Researcher: The target is a thioredoxin-dependent peroxiredoxin from Halobacillus: MADLQLGNRVPNFTLPGVTGEQFLLESHLEKHRDAWHVVVFFRGSWSLECRLTLRELEEELNDFHTQNLTLTAISADDKDALEQMVVQERLSFPVLSDEFFSITDAFGVFINHHGQHGEPASFILNEHGELIFQQKQTGPFGRPSPKDLIQNVQYIKEQRQKRGNAS

The starting minibinder is: SVEDAARNLPPGARAYRADVEYRDDSGKIHRMALAVLAPRRVVQDDRELAKLLLHVLGLDAPPVYRREGDQLVVDPRPGMTIRATQLN

Computed backbone of the complex, before any changes:
């Protein structure tokens, strides 16, 4: 299944955040021009496992920022459910509502139609919005840790430098 | 760009350019354009597409919509219009 290809730009998109403000991918890339971008999909605000994962991501956020990585999380929850979770878990990164599965579908994330939610998935985009890493689950376990994501970024950046390709 | 939203979508999914125009309390007109992605089931149902447009804009309003040529038009409140044009 090849809906997203390594090295290609992912589709541009717009989703609402917890306060109703629009997240525009292209504007996000422009605002953080030199950064790479971690985008995580999670099952939902109702899942204790996902809440613990998001809490872990928040705890490691300084390490992400040291590596010049941004973090954005997406689920099919409505905005009110996500807002409640963001407040309770004290999350400081963007959390976006994909209630219609628009971005979940476009990114090829596995959708559990019986439970009406996506399954966990992790994507890393470079500074141009091009896909450099993806890992998609068919159930709740096996997501890369924050340290795994950082190691993948470091490895890929190192390989670019060995080839002498700075662009 | 908004037009880049159309690339490499799953079968049946579509990208839209949503042009939003609204008038503020001083009478000044504001305009913006957004990239909106829709899965197949939403593309096939204008009411669902209207709901998606409202959702993306964070608006809590009834999905009052109409077709004007190839555009889906949603009027969430007086002085505000959303026009969705399919990109692919």
């Amino acid at each position: 299944m090849a809906d997203l290809q390594l090295g290609n730009r992912v589709p541009n998109f717009t989703l609402p955040g917890v306060t109703g403000e629009q997240f525009l991918l292209e504007s996000h890339l422009e605002k953080h021009r030199d950064a790479w971008h971690v985008v995580v999909f999670f099952r939902g605000s109702w899942s204790l496992e996902c809440r613990l994962t998001l809490r872990e991501l928040e705890e490691e956020l300084n390490d992400f920022h040291t590596q010049n990585l941004t973090l954005t999380a997406i689920s099919a929850d409505d905005k009110d459910a996500l807002e409640q979770m963001v407040v309770q878990e004290r999350l400081s990164f963007p959390v976006l509502s994909d209630e219609f599965f628009s971005i979940t579908d476009a990114f090829g994330v596995f959708i559990n139609h019986h439970g009406q939610h996506g399954e966990p998935a992790s994507f890393i985009l470079n500074e141009h919005g091009e896909l450099i890493f993806q890992q998609k689950q068919t159930g709740p376990f096996g997501r890369p840790s924050p340290k795994d994501l950082i190691q993948n970024v470091q490895y890929i950046k190192e390989q670019r430098q060995k080839r002498g390709n700075a662009s | 760009s908004v037009e880049d939203a159309a690339r490499n979508l799953p079968p049946g999914a579509r990208a839209y350019r949503a042009d939003v125009e609204y008038r503020d309390d001083s009478g000044k007109i504001h305009r913006m354009a957004l990239a909106v992605l829709a899965p197949r089931r939403v593309v096939q149902d204008d009411r669902e597409l209207a709901k998606l447009l409202l959702h993306v804009l964070g608006l809590d309003a009834p999905p009052v919509y109409r077709r004007e040529g190839d555009q889906l038009v949603v009027d969430p409140r007086p002085g505000m219009t959303i026009r969705a044009t399919q990109l692919n």

Modeller: All structures and outcomes here are model predictions, untested by experiment.

Researcher: What does Leu52Met do in the binder's second helix?

Modeller: It ranks far lower than the starting design. Leu52 packs against the target's Phe100, whereas with methionine no reliable complex is predicted. Both are hydrophobic, so leucine's branched shape may matter against that ring.

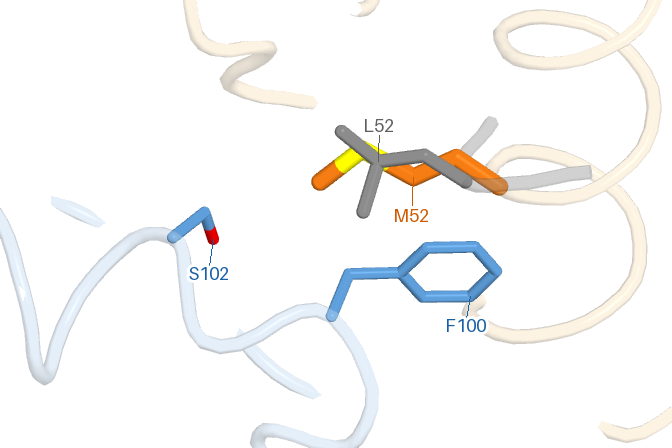
Leu52Met near the target's Phe100 and Ser102, with the old side chain gray, the new one orange and target residues blue. The close-ups each come from a single predicted structure, whose polar contacts are dashed; a bond that most other predictions lack is treated as absent in the text.

Researcher: And Met32Glu, in the second strand?

Modeller: Predicted binding improves, and this mutant becomes the incumbent, the best design so far. Neither side chain keeps steady contact with the target, so the contacts leave the gain unexplained.

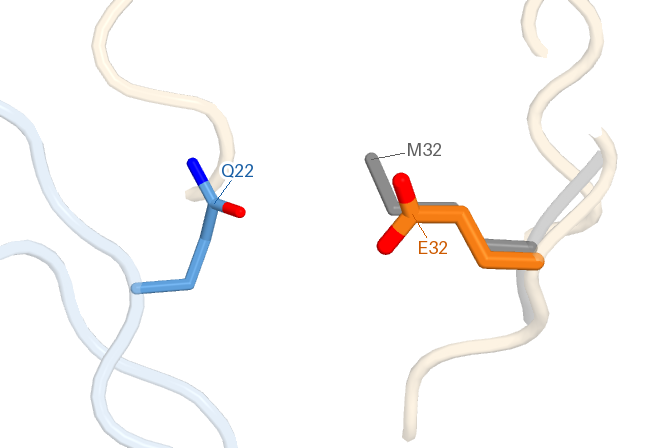
Met32Glu with the target's Gln22.

Researcher: What about Ala13Met, in the first strand?

Modeller: It comes out far behind in the prediction. Alanine only grazes the target's Asp105, while methionine packs on Ala106, and binder Val42 gains contact with target Phe100. However, the binder's Ser1 and Ala5 lose target Asn12, and its Pro10 loses Asp105. The longer side chain may unsettle the binder's N-terminal segment in this background.

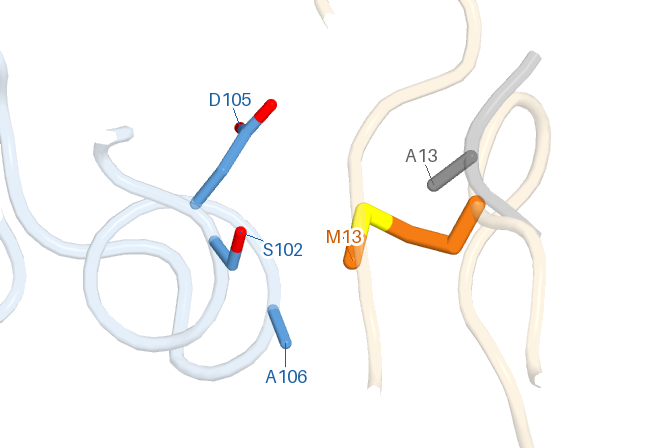
Ala13Met with the target's Ser102, Asp105 and Ala106.

Researcher: How does Leu37Phe fare in the second strand?

Modeller: Computed binding drops sharply. Leucine packs on the target's Phe13 and Ile103, with a backbone hydrogen bond to Ser102. Phenylalanine keeps the latter two but trades Phe13 for Pro11. Binder Val56 gains a hydrogen bond to target Gln22, but Ser1 and Ala5 lose their hold on the target. The ring may fit this hydrophobic patch poorly.

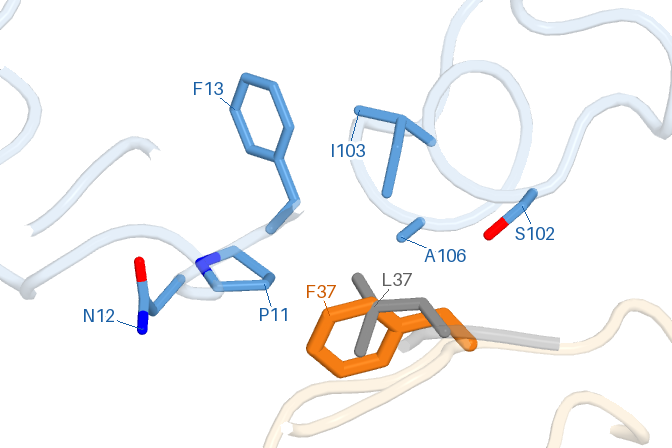
Leu37Phe with the target's Pro11, Phe13, Ser102 and Ile103.

Researcher: What happens with Leu52Thr?

Modeller: This is expected to be a much weaker binder. Leucine's packing on target Phe100 gives way to no dependable docking at all. Threonine is shorter and more polar, and probably covers the ring poorly. Together with methionine, it suggests a demand for both shape and hydrophobicity.

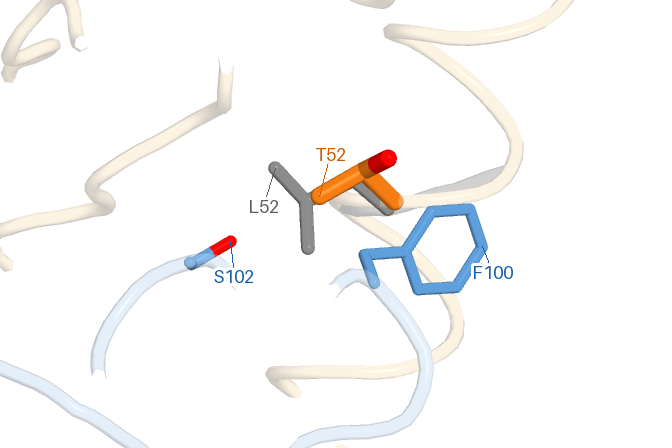
Leu52Thr overlaid on the incumbent's pose, with the target's Phe100 and Ser102.

Researcher: And Glu32Gln?

Modeller: It ranks far lower, so glutamate stays. Glu32 has no steady target contact, yet the similarly sized, neutral glutamine leaves the binder's placement uncertain. The negative charge may help indirectly, though it cannot be essential, since the starting design docks with methionine.

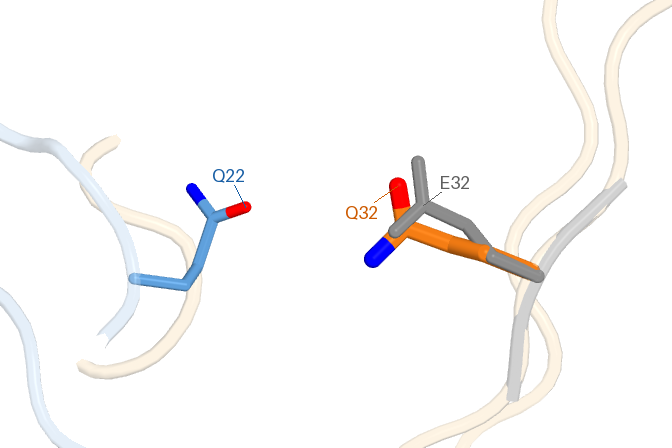
Glu32Gln overlaid on the incumbent's pose, with the target's Gln22.

Researcher: What about Ala5Glu in the first helix, with Leu52Trp, His55Ile and Val56Thr in the second?

Modeller: Predicted binding is greatly reduced, with no trustworthy arrangement of the pair. In the incumbent, Ala5 packs on the target's Asn12, Leu52 on Phe100 and Val56 on Thr14. His55 lies against target Pro16, Ser97 and Phe100 and hydrogen-bonds to Ser97's backbone, which an isoleucine side chain cannot do. No single substitution can be blamed.

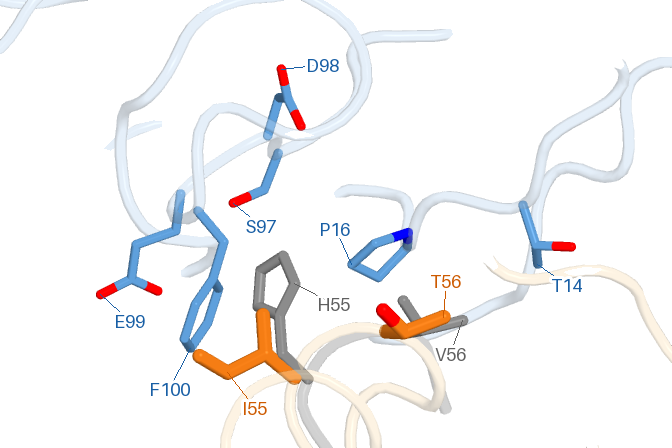
His55Ile and Val56Thr overlaid on the incumbent's pose, with the target's Thr14, Pro16, Ser97 and Phe100.

Researcher: How about Gly58His, in the loop after the second helix?

Modeller: The mutant falls far behind in the prediction. Glycine just brushes the target's Gly20, Gln22 and Lys79, and with histidine no convincing complex forms. There may be little room, or the loop may need a backbone turn that glycine makes easily.

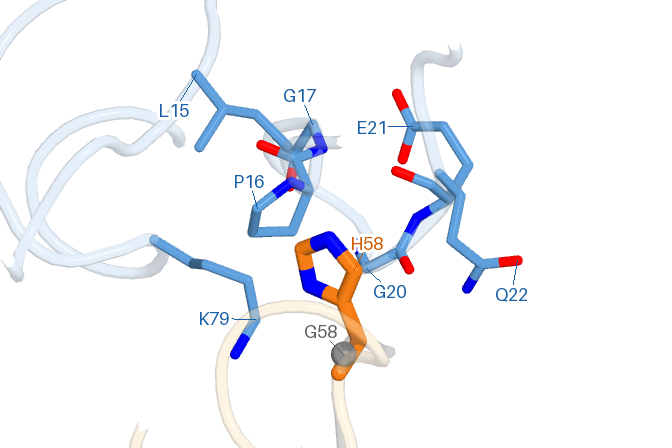
Gly58His overlaid on the incumbent's pose, with the target's Gly20, Gln22 and Lys79.

Researcher: What does Leu37Tyr do?

Modeller: Computed binding goes down a long way. Like phenylalanine, tyrosine keeps the target's Ile103 and Ser102 but swaps Phe13 for Pro11, and binder Ser1 and Ala5 again lose their contacts. A new hydrogen bond to target Asn12's backbone does not compensate. The shared pattern suggests that aromatic bulk is the trouble.

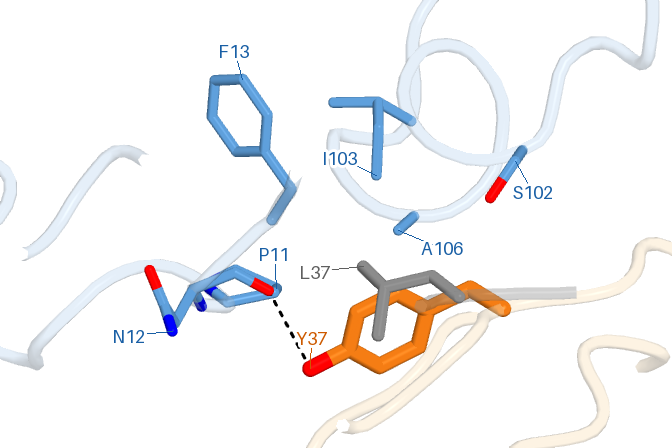
Leu37Tyr with the target's Pro11, Asn12, Phe13 and Ile103.

Researcher: And Val56Leu?

Modeller: It ranks much lower. Valine packs on the target's Thr14, while the leucine mutant has no well-defined binding position. One extra carbon may crowd the site, or valine's branching near the backbone may suit it better.

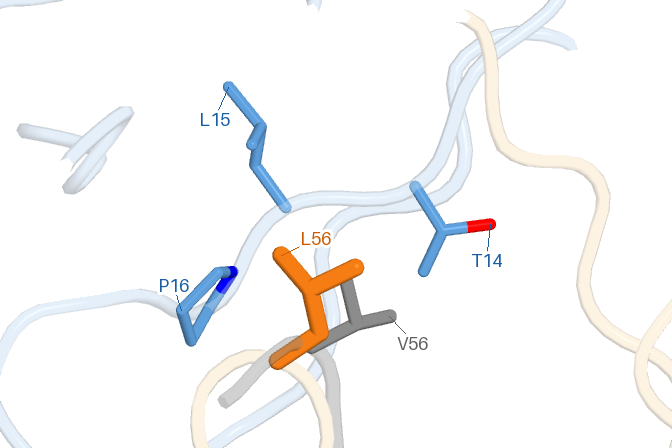
Val56Leu overlaid on the incumbent's pose, with the target's Thr14, Leu15 and Pro16.

Researcher: What comes of combining Ala5Ser, Leu9Ala, Glu48Leu and Leu57Tyr?

Modeller: A weaker binder is expected. Ser5 still packs on the target's Asn12, Leu48 skims Phe100 as glutamate did, and Tyr57 keeps the packing and backbone hydrogen bond with Gln22. Shortening binder Leu9, in a loop, removes most of its contact with target Pro11. Binder Leu37 shifts from Phe13 to Pro11, and Pro10 loses target Asp105. Thinner hydrophobic packing is a plausible cause, but no substitution is isolated.

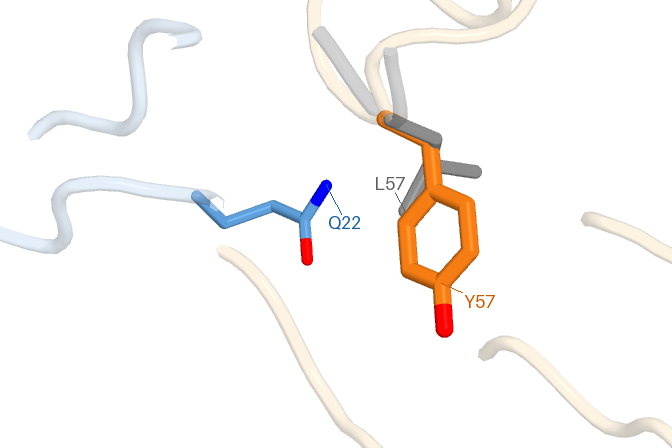
Leu57Tyr with the target's Gln22.

Researcher: What about Ala35Pro, in the second strand?

Modeller: It comes out ahead in the prediction and becomes the incumbent. Proline retains alanine's packing on target Asn12 and backbone hydrogen bonding with Thr14, and adds packing on Phe13. Binder Asp4 gains a backbone bond with Asn12, and binder Arg7 and Asn8 meet the target's Arg9 and Asn8, although binder Ala5, Pro10 and Leu34 lose some packing. Proline's ring may both fill space and stiffen the strand in a suitable shape.

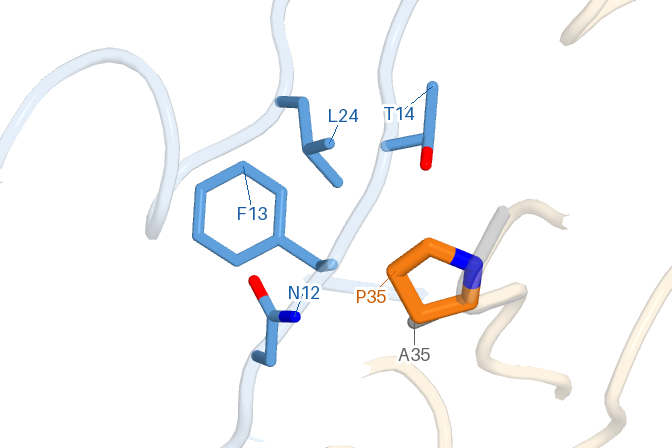
Ala35Pro with the target's Asn12, Phe13 and Thr14.

Researcher: How does Ala13Met fare in this background?

Modeller: Predicted binding is essentially unchanged, and the incumbent stays. Where alanine grazed target Asp105, methionine packs on Ser102, Asp105 and Ala106, but binder Asn8 loses target Asn8 and binder Pro39 loses Asp105. The earlier penalty is absent, perhaps because Pro35 helps hold the N-terminal segment in place.

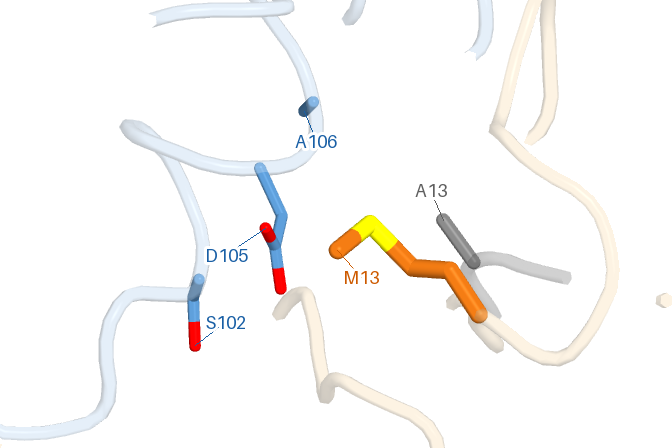
Ala13Met with the target's Ser102, Asp105 and Ala106.

Researcher: And Ala5Gly?

Modeller: It ranks about level and is not kept. By now alanine only lightly touches the target's Pro11 and Asn12, as does glycine, so its methyl group seems to contribute little.

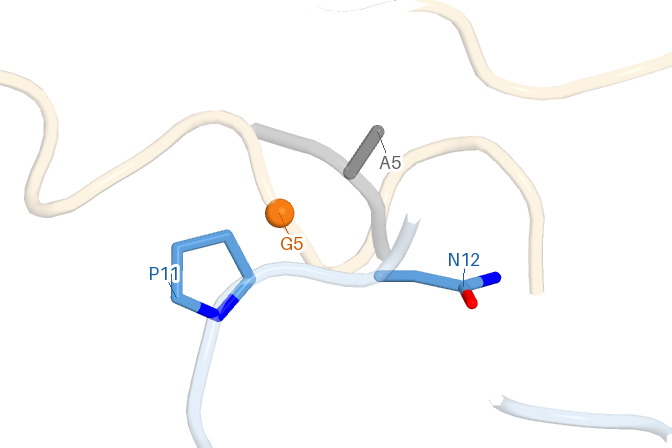
Ala5Gly with the target's Pro11 and Asn12.

Researcher: What about Asp4Ala, Ala13Met, Arg14Lys and Lys51Leu together?

Modeller: Computed binding goes up, and all four are kept. Ala4, in the first helix, preserves the backbone bond with target Asn12 while removing a negative charge near target Glu26. Met13 adds packing on the target's Asp105 and Ala106, and Lys14, like arginine, makes no steady contact. Leu51, in the second helix, meets target Phe100 as lysine did, but with a wholly hydrophobic side chain. Binder Pro39 gains target Phe101, and binder Arg41 forms a salt bridge with Asp105. Less repulsion and better packing could both help, but the credit cannot be divided.

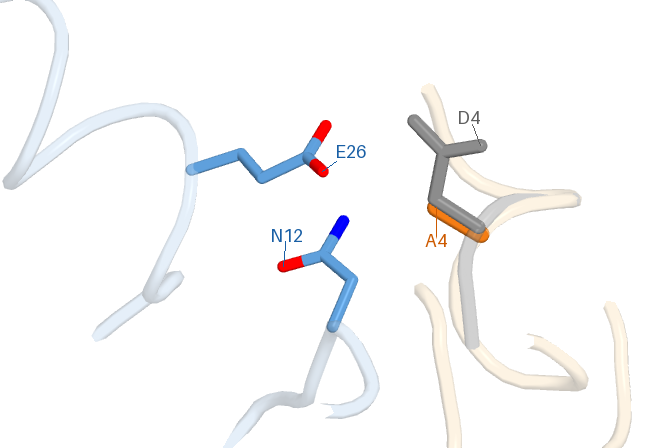
Asp4Ala with the target's Asn12 and Glu26.

Researcher: Which design is best overall?

Modeller: That last mutant, which ranks far above the start and has a confidently predicted interface. It carries Asp4Ala, Ala13Met, Arg14Lys, Met32Glu, Ala35Pro and Lys51Leu: SVEAAARNLPPGMKAYRADVEYRDDSGKIHREALPVLAPRRVVQDDRELALLLLHVLGLDAPPVYRREGDQLVVDPRPGMTIRATQLN

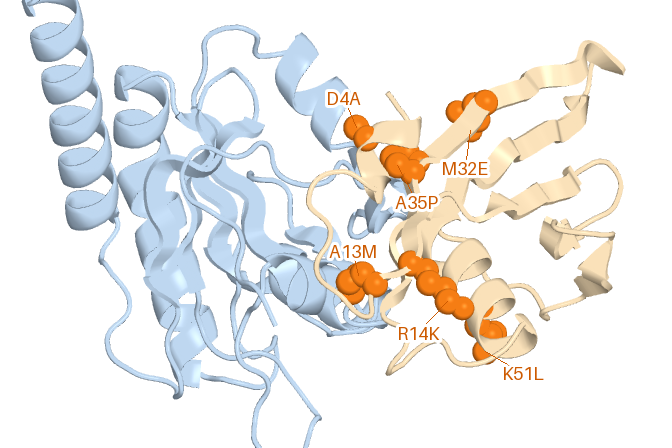
The final complex, with the target pale blue, the binder pale orange and side chains that differ from the start as orange spheres.

Researcher: What does this target want from a binder?

Modeller: The predictions favor closely fitted, medium-sized hydrophobic side chains: binder Leu37 on the target's Phe13 and Ile103, Leu52 on Phe100, and Val56 on Thr14. They also favor proline at binder position 35, beside target Asn12 to Thr14, glycine at 58 and, for unclear reasons, glutamate at 32.

With less certainty, since these change only in groups, they favor binder Leu9 on target Pro11, Leu51 on Phe100, His55 bonding to Ser97, and an uncharged position 4 near Glu26. They disfavor aromatic rings at binder position 37, methionine or threonine at 52, leucine at 56, histidine at 58 and glutamine at 32. Methionine at 13 is tolerated only in the designs carrying Pro35, so an added contact needs judging alongside whatever it displaces.